The target was an amidohydrolase family protein from an unclassified Spiroplasma, possibly a single domain of it.

Target sequence: MILKNAKIICEEEVISNGLIEIKDNKIVKITAGHTDQGGYDLQQAIIMPGFIDCHVHGGYGEDTEKGTIASFQKFAQAVPQEGITKYCQAIITGSDDTLTKILTVYQYYMKNYNKGPQARQIGAHLKGPFISHNFKGAHDETLLQEPNIHLLEKWIEASSNNIRIVTYAPEEENGTFTKFLL

Starting minibinder: MKLPIVIIDLDLEDDGILLFFSGKKAMRALFIPTEDVDEGPDDPEVAAEIQRQISRNLQAIREADLQ

Backbone model:
């Protein structure tokens, strides 16, 4: 397909008027100027790659920290208003059972609901419970714990390998957790 | 004529492409599945529908900004 009559924002250049050719859901060509060969008219809009946010939780009248399908869907439908088209789901500190439940629901969302005309989840950002008490922010301090490989492996499994980012405090462990993440 | 600015965020997915149309006040999304990306240009009815959906989203964003 050809998308034409647009200002195109590329990573290293701006094309004031041009076209984008897409095949197999990939950009195969970007050309400056006009074409008479057909294509879809973007009517002088500005087209660019969508913004990725790897740290998103809560907003738009729904709290995704509830860990429900509905909360994840509502946020995915609203967040593009901020220019965010791909994002990581931030998951804050919780009990083992709470995190296991949320991550189980999350993998079901990723498999069955992460589609259609909405922003796309690219994975979970596990922000706790392995952070230091000095940097806990909004986390419940009673739920913080030292980095634990066995718990992380359990949660990776519950998420169906959808945990993409883990925040942890290396000063709270003996180095085995850091080596496991590498 | 100077039209209100519309930003289109383009996302490439395994199942198609996403267009997110944004202005100052509103956002709209259009998903084009893979078969329509590749075969749509050769099917006049599908091509006309895709253009109509793009035009409707652009118009809706621009109208919202003019209120």
């Amino acid at each position: 397909m050809i998308l034409k009559n647009a200002k195109i924002i590329c990573e290293e250049e701006v094309i004031s008027n041009g076209l984008i050719e897409i095949k197999d859901n990939k950009i195969v060509k970007i050309t400056a100027g006009h074409t008479d060969q057909g294509g879809y008219d973007l009517q002088q809009a500005i087209i660019m790659p969508g913004f990725i946010d790897c740290h998103v939780h809560g907003g738009y009248g729904e709290d995704t920290e509830k860990g429900t399908i509905a909360s994840f869907q509502k946020f995915a439908q609203a967040v593009p208003q901020e220019g965010i088209t791909k994002y990581c789901q931030a998951i804050i500190t919780g009990s083992d059972d709470t995190l296991t439940k949320i991550l189980t629901v999350y993998q079901y969302y990723m498999k069955n609901y992460n589609k259609g005309p909405q922003a796309r989840q690219i994975g979970a950002h596990l922000k706790g419970p392995f952070i230091s008490h000095n940097f806990k922010g909004a986390h419940d301090e009673t739920l913080l714990q030292e980095p634990n490989i066995h718990l992380l492996e359990k949660w990776i499994e519950a998420s169906s390998n959808n945990i993409r980012i883990v925040t942890y405090a290396p000063e709270e462990e003996n180095g085995t957790f850091t080596k496991f993440l590498l | 004529m100077k039209l209100p600015i519309v930003i289109i965020d383009l996302d490439l997915e395994d199942d198609g492409i996403l267009l997110f149309f944004s202005g100052k006040k509103a956002m709209r999304a259009l998903f084009i599945p893979t078969e329509d990306v590749d075969e749509g240009p050769d099917d006049p009815e599908v091509a006309a529908e895709i253009q109509r959906q793009i035009s409707r989203n652009l118009q809706a964003i621009r109208e919202a900004d003019l209120q």

Every structure here was modelled, and every statement about binding is a prediction drawn from those models rather than a measurement.

The first step made G16Y and D38A in the starting design, the initial reference, and was predicted to weaken binding. The binder's Y16 reached target G116 and P117, while A38 lost the aspartate's hydrogen bond to the backbone of target D24, along with a close approach of like charges. The whole binder also shifted, making the cause hard to assign. Neither substitution was kept.

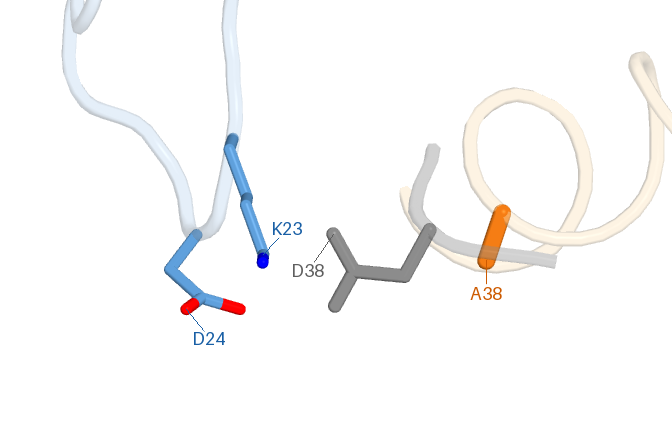
D38A beside target K23 and D24, with the old side chain gray, the new one orange and target residues blue. Each close-up shows one of several predicted models, with close polar atoms joined by dashes; the discussion ignores those that don't recur across predictions.

V37Y with S55Q left predicted binding about the same, and the reference stood. The binder's Y37 still lay against target M1 and I22, but traded a backbone hydrogen bond with M1 for hydrogen bonding to N25. Binder Q55 kept the bond to target Q43 and reached the backbone of D41. The new contacts may only have offset those lost.

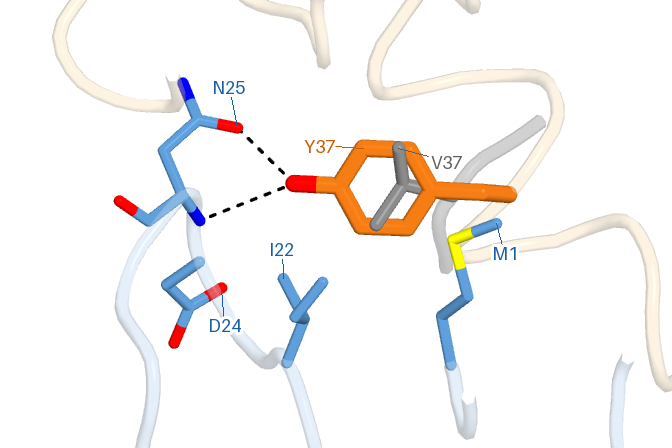
V37Y with target M1, I22, D24 and N25.

A29S and L58N gave a predicted loss and were dropped. In the binder's second helix, L58 had rested on target L42 and Q43, where asparagine found no lasting contact. In its third strand, S29 only grazed target P117, which alanine had sat against. Both substitutions made a nonpolar contact polar, so either could have been responsible.

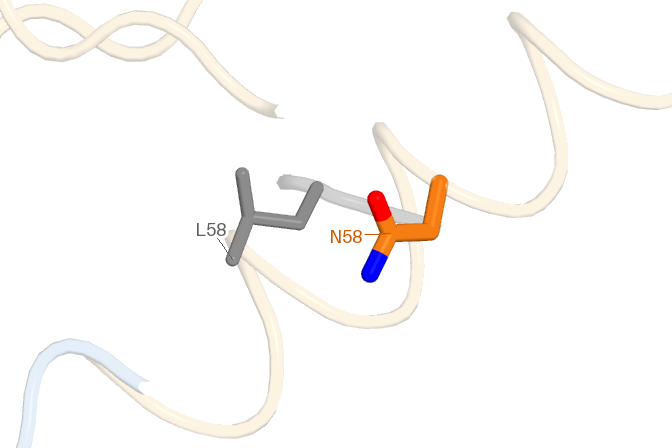
L58N, with the old binder laid onto the new pose and no target residue near enough to draw.

With L12M and A29V, the modelled interaction was essentially unchanged. The binder's M12 added target I22 to the leucine's contacts with N25, K26 and I27, and binder V29 stayed on target P117. Both sites seemed to accept another hydrophobic side chain, but the pair was not carried forward.

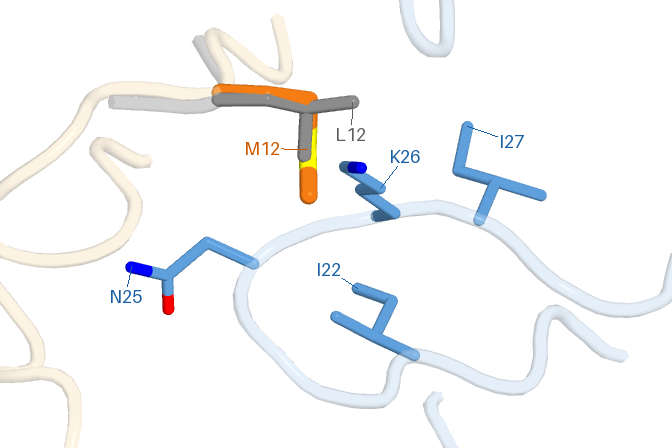
L12M among target I22, N25, K26 and I27.

Pairing I17V with S22A made no appreciable difference to predicted binding, so the reference stayed. In the binder's second strand, the shorter V17 held on to target M1 and I22 but no longer reached N25. Binder S22 had only brushed target P80, so alanine probably had little to lose.

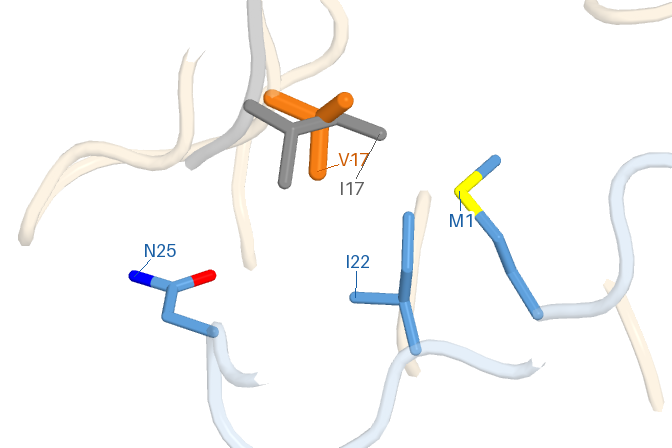
I17V with target M1, I22 and N25.

The next step, D15T with L18N, was predicted to strengthen binding and became the reference. The binder's L18 had leaned on target P117 and R120. Asparagine kept the proline contact and hydrogen-bonded to the backbone of G116 and Q118, suggesting that a small amide suited this target loop. Binder T15 gave up a salt bridge to target R120, and the first strand's pairing around target I46 shifted, so the gain could not be credited to N18 alone.

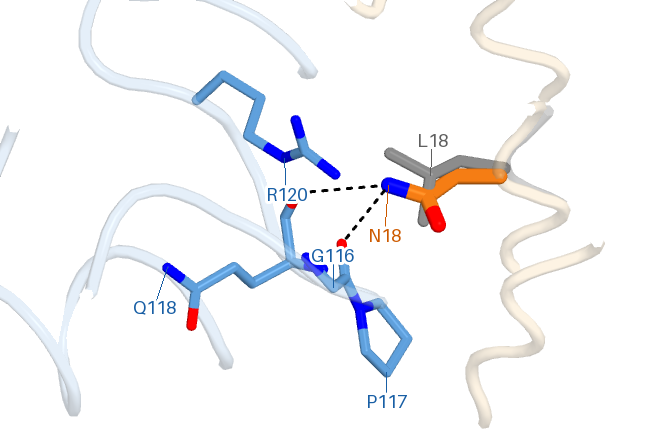
L18N beside target G116, P117, Q118 and R120.

Q51H and L58G brought a large predicted loss and were discarded. The binder's H51 hydrogen-bonded to target Q43 in place of the glutamine's contacts with Y40 and D41. Binder G58 had no side chain to cover target L42 and Q43, and its helix neighbours S55 and R62 lost their bonds to Q43. Glycine may also have loosened the helix.

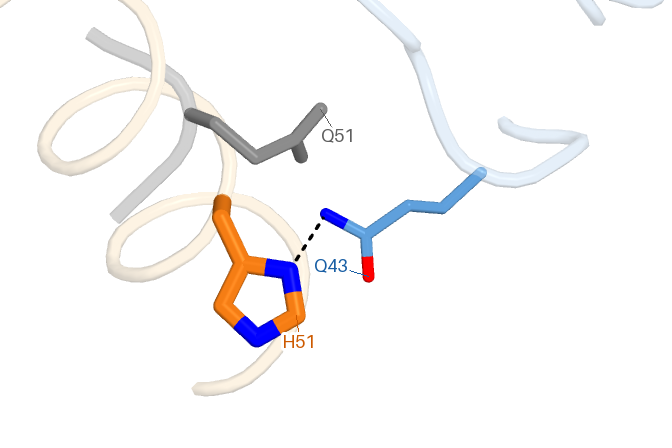
Q51H near target Q43, with the old binder laid onto the new pose.

After P4M and D9Y, the modelled interaction got much weaker, and the reference was retained. The binder's P4 had made a backbone hydrogen bond with target I46, and its D9 had touched target T85 and formed a salt bridge with K86. The variant could not be placed reliably on the target, leaving no new contacts to explain the result.

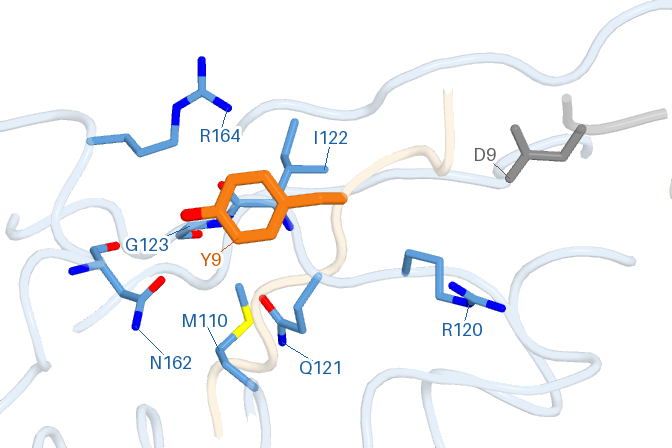
D9Y, with the variant laid onto the earlier pose, near target M110, R120, Q121, I122, G123, N162 and R164.

V6I together with F20M was predicted to weaken binding sharply and was not kept. The binder's I6 preserved its backbone pairing and added contacts with target L42 and A45. Binder M20 still met target P80 and Q118 but lost T85 and P117. Removal of the broad aromatic ring was the likelier cause, though it was not tested alone.

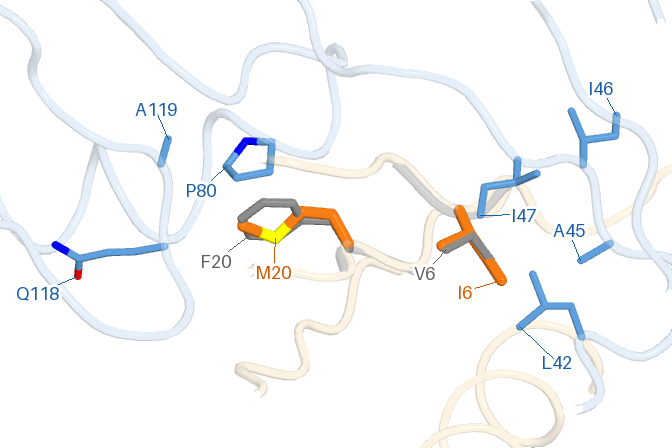
V6I and F20M with target L42, A45, I46, I47, P80, Q118 and A119.

V37W and L58S produced a predicted loss, leaving the reference in place. The binder's W37 spread over target M1, L3 and Y40 but lacked the valine's backbone bond to M1. Binder S58 left target L42 and hardly reached Q43, again suggesting that this patch favored a larger nonpolar side chain.

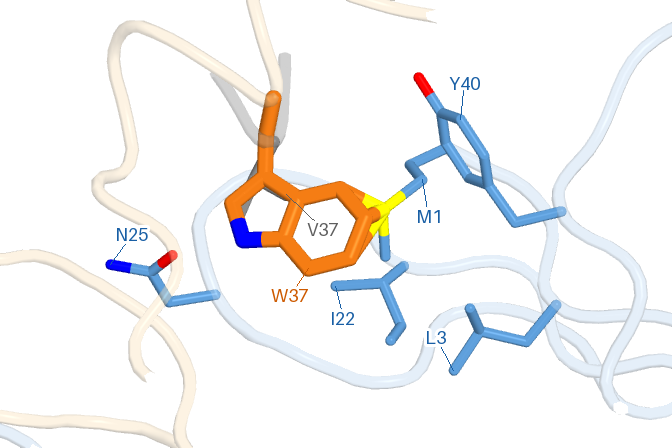
V37W among target M1, L3, I22, N25 and Y40.

D9F and I50V gave a predicted gain, and both entered the reference. In the binder's first strand, F9 exchanged the aspartate's contacts with target T85 and K86 for a seat against M48, G50 and G83, where the glycines plausibly left room for a ring. Binder I7 gained contacts with target I46 and M48, while binder V50 stayed on target Y40. The contacts pointed to F9 without isolating it. Tyrosine here had accompanied a large predicted loss, perhaps owing to its hydroxyl or to P4M.

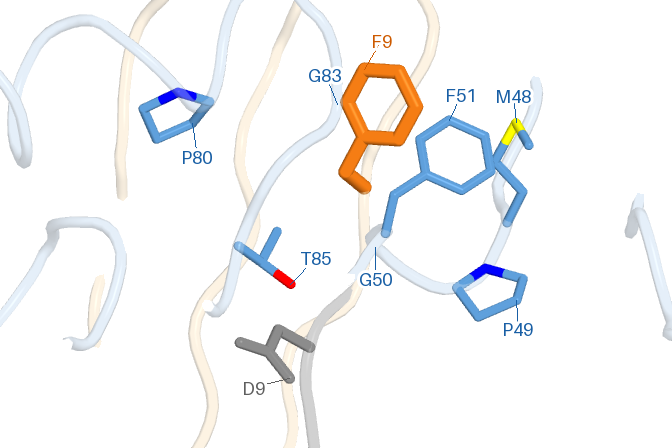
D9F near target M48, G50, G83 and T85, with the old binder laid onto the new pose.

With E13R and N18H, the modelled interaction got weaker, and neither was adopted. The binder's E13 had formed salt bridges with target K86 and R120. Arginine replaced these with hydrogen bonds to the backbone of G116 and Q118, while bringing positive charge to an already basic patch. Binder H18 kept the bond to target G116, so the charge reversal seemed the more probable cause.

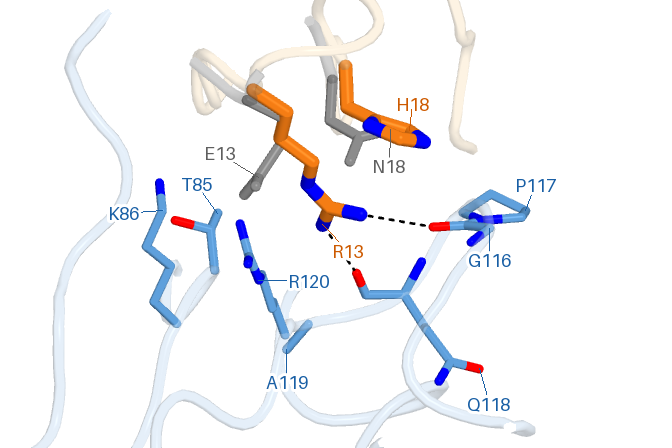
E13R and N18H with target K86, G116, P117, Q118 and R120.

F20L combined with D38A led to a large predicted loss and was set aside. The binder's L20 reached target P80 and T85 but not P117 or Q118, and its A38 again lost the bond to target D24. Like methionine, leucine covered only part of the surface that phenylalanine had spanned, although D38A may have shared the blame.

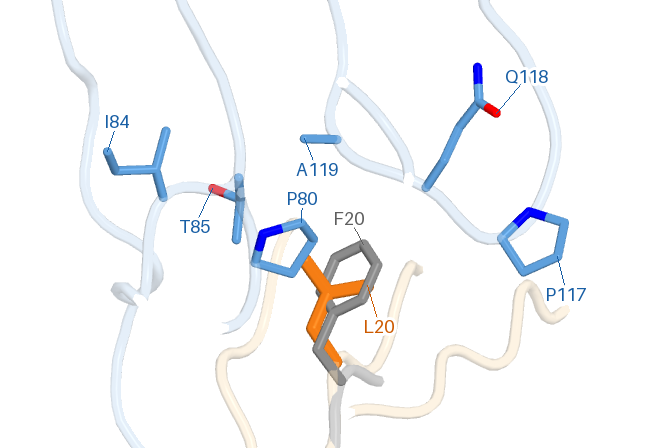
F20L beside target P80, T85, P117 and Q118.

F9K and S22F were predicted to weaken binding greatly, and the reference held. The binder's K9 stayed against target M48 and G50 and bonded to the backbone of G83, but neighbouring binder L10 lost its backbone bond to target G50. Binder F22 swapped a hydrogen bond to target Q81 for contacts with P80, Q81 and G83. The added charge or bulk may have disturbed the strand pairing.

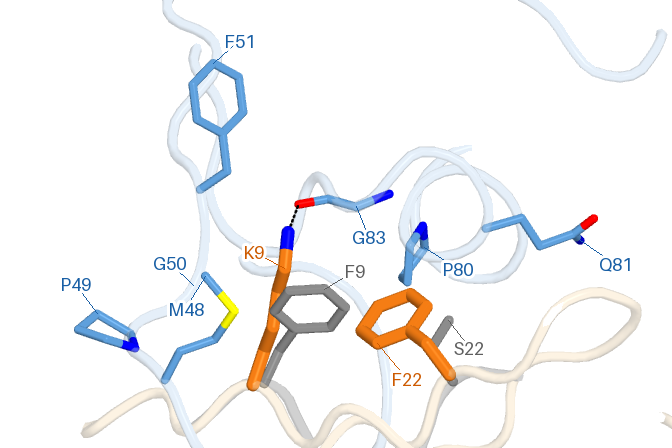
F9K and S22F with target M48, G50, P80, Q81 and G83.

D11I with T15S made the modelled interaction much weaker and was rejected. The binder's I11 still touched target T85 but could form neither the aspartate's hydrogen bond to it nor its salt bridge with K86. Binder L12 and E13 also lost their links to K86. Since binder position 15 scarcely met the target before or after, the missing carboxylate was the likely explanation.

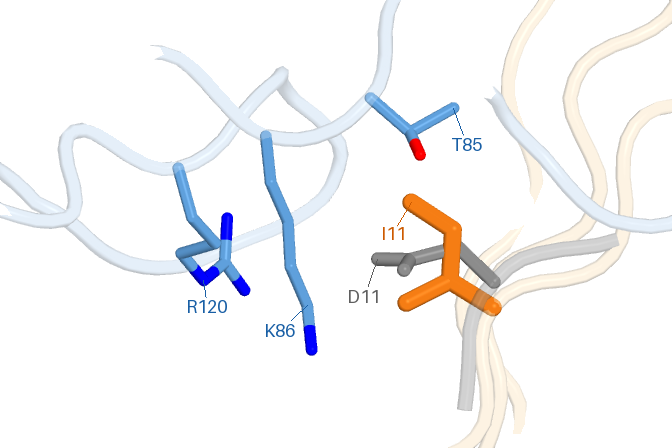
D11I beside target T85, K86 and R120.

I7E and S22Q left predicted binding roughly level and were not carried forward. The binder's E7 kept contact with target M48 but not I46, and its Q22 lay against target Q81 instead of bonding to that residue's backbone. Neither lost contact appeared essential.

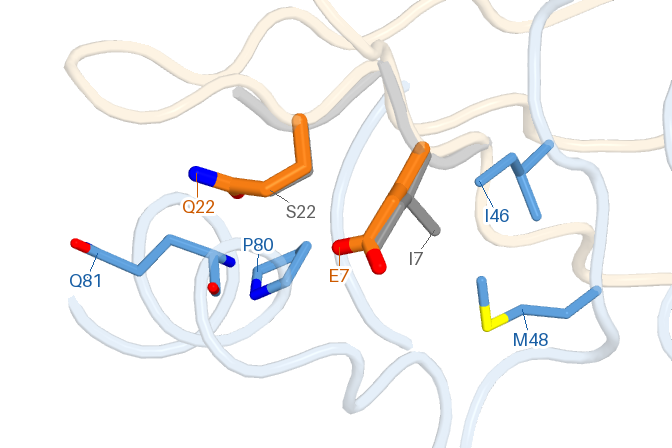
I7E and S22Q with target I46, M48, P80 and Q81.

The best design overall carried D9F, D15T, L18N and I50V. It was predicted to bind far more strongly than the starting design, and its interface was modelled with confidence.

Final sequence: MKLPIVIIFLDLEDTGINLFFSGKKAMRALFIPTEDVDEGPDDPEVAAEVQRQISRNLQAIREADLQ

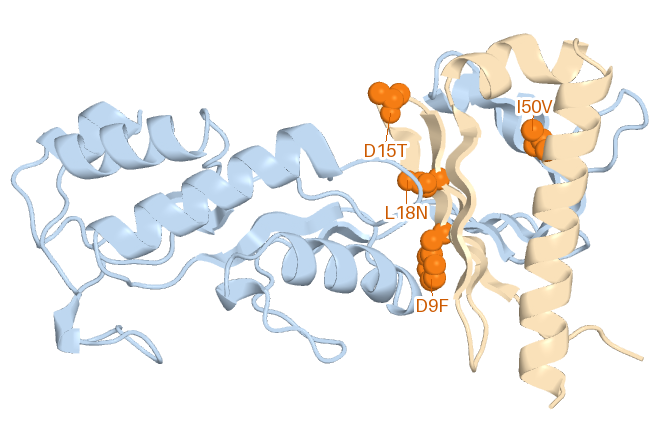
The whole final complex, with the target pale blue, the binder pale orange and side chains that differ from the start as orange spheres.

The predictions favored a binder whose first strand paired with the backbone of target I46, M48 and G50, with hydrophobic side chains at binder positions 8, 10 and 12 and phenylalanine at 9. The same strand did best with acidic residues at 11 and 13, facing target K86 and R120. In the second strand, the preferred residues were phenylalanine at 20, spanning target P80, T85, P117 and Q118, and asparagine at 18, bonding to the backbone of target G116. On the helices, the predictions favored keeping binder V37 against target M1, binder D38 bonded to target D24, and binder L58 over target L42 and Q43.

Binder positions 12, 17 and 29 tolerated modest hydrophobic swaps, 7 accepted glutamate, 22 alanine or glutamine, and 37 tyrosine. Because substitutions came in pairs, each single-position preference remained an inference. With that limit, the predictions argued against a small or polar residue at 58, removal of the ring at 20, loss of the negative charge at 11 or 13, and lysine or tyrosine at 9.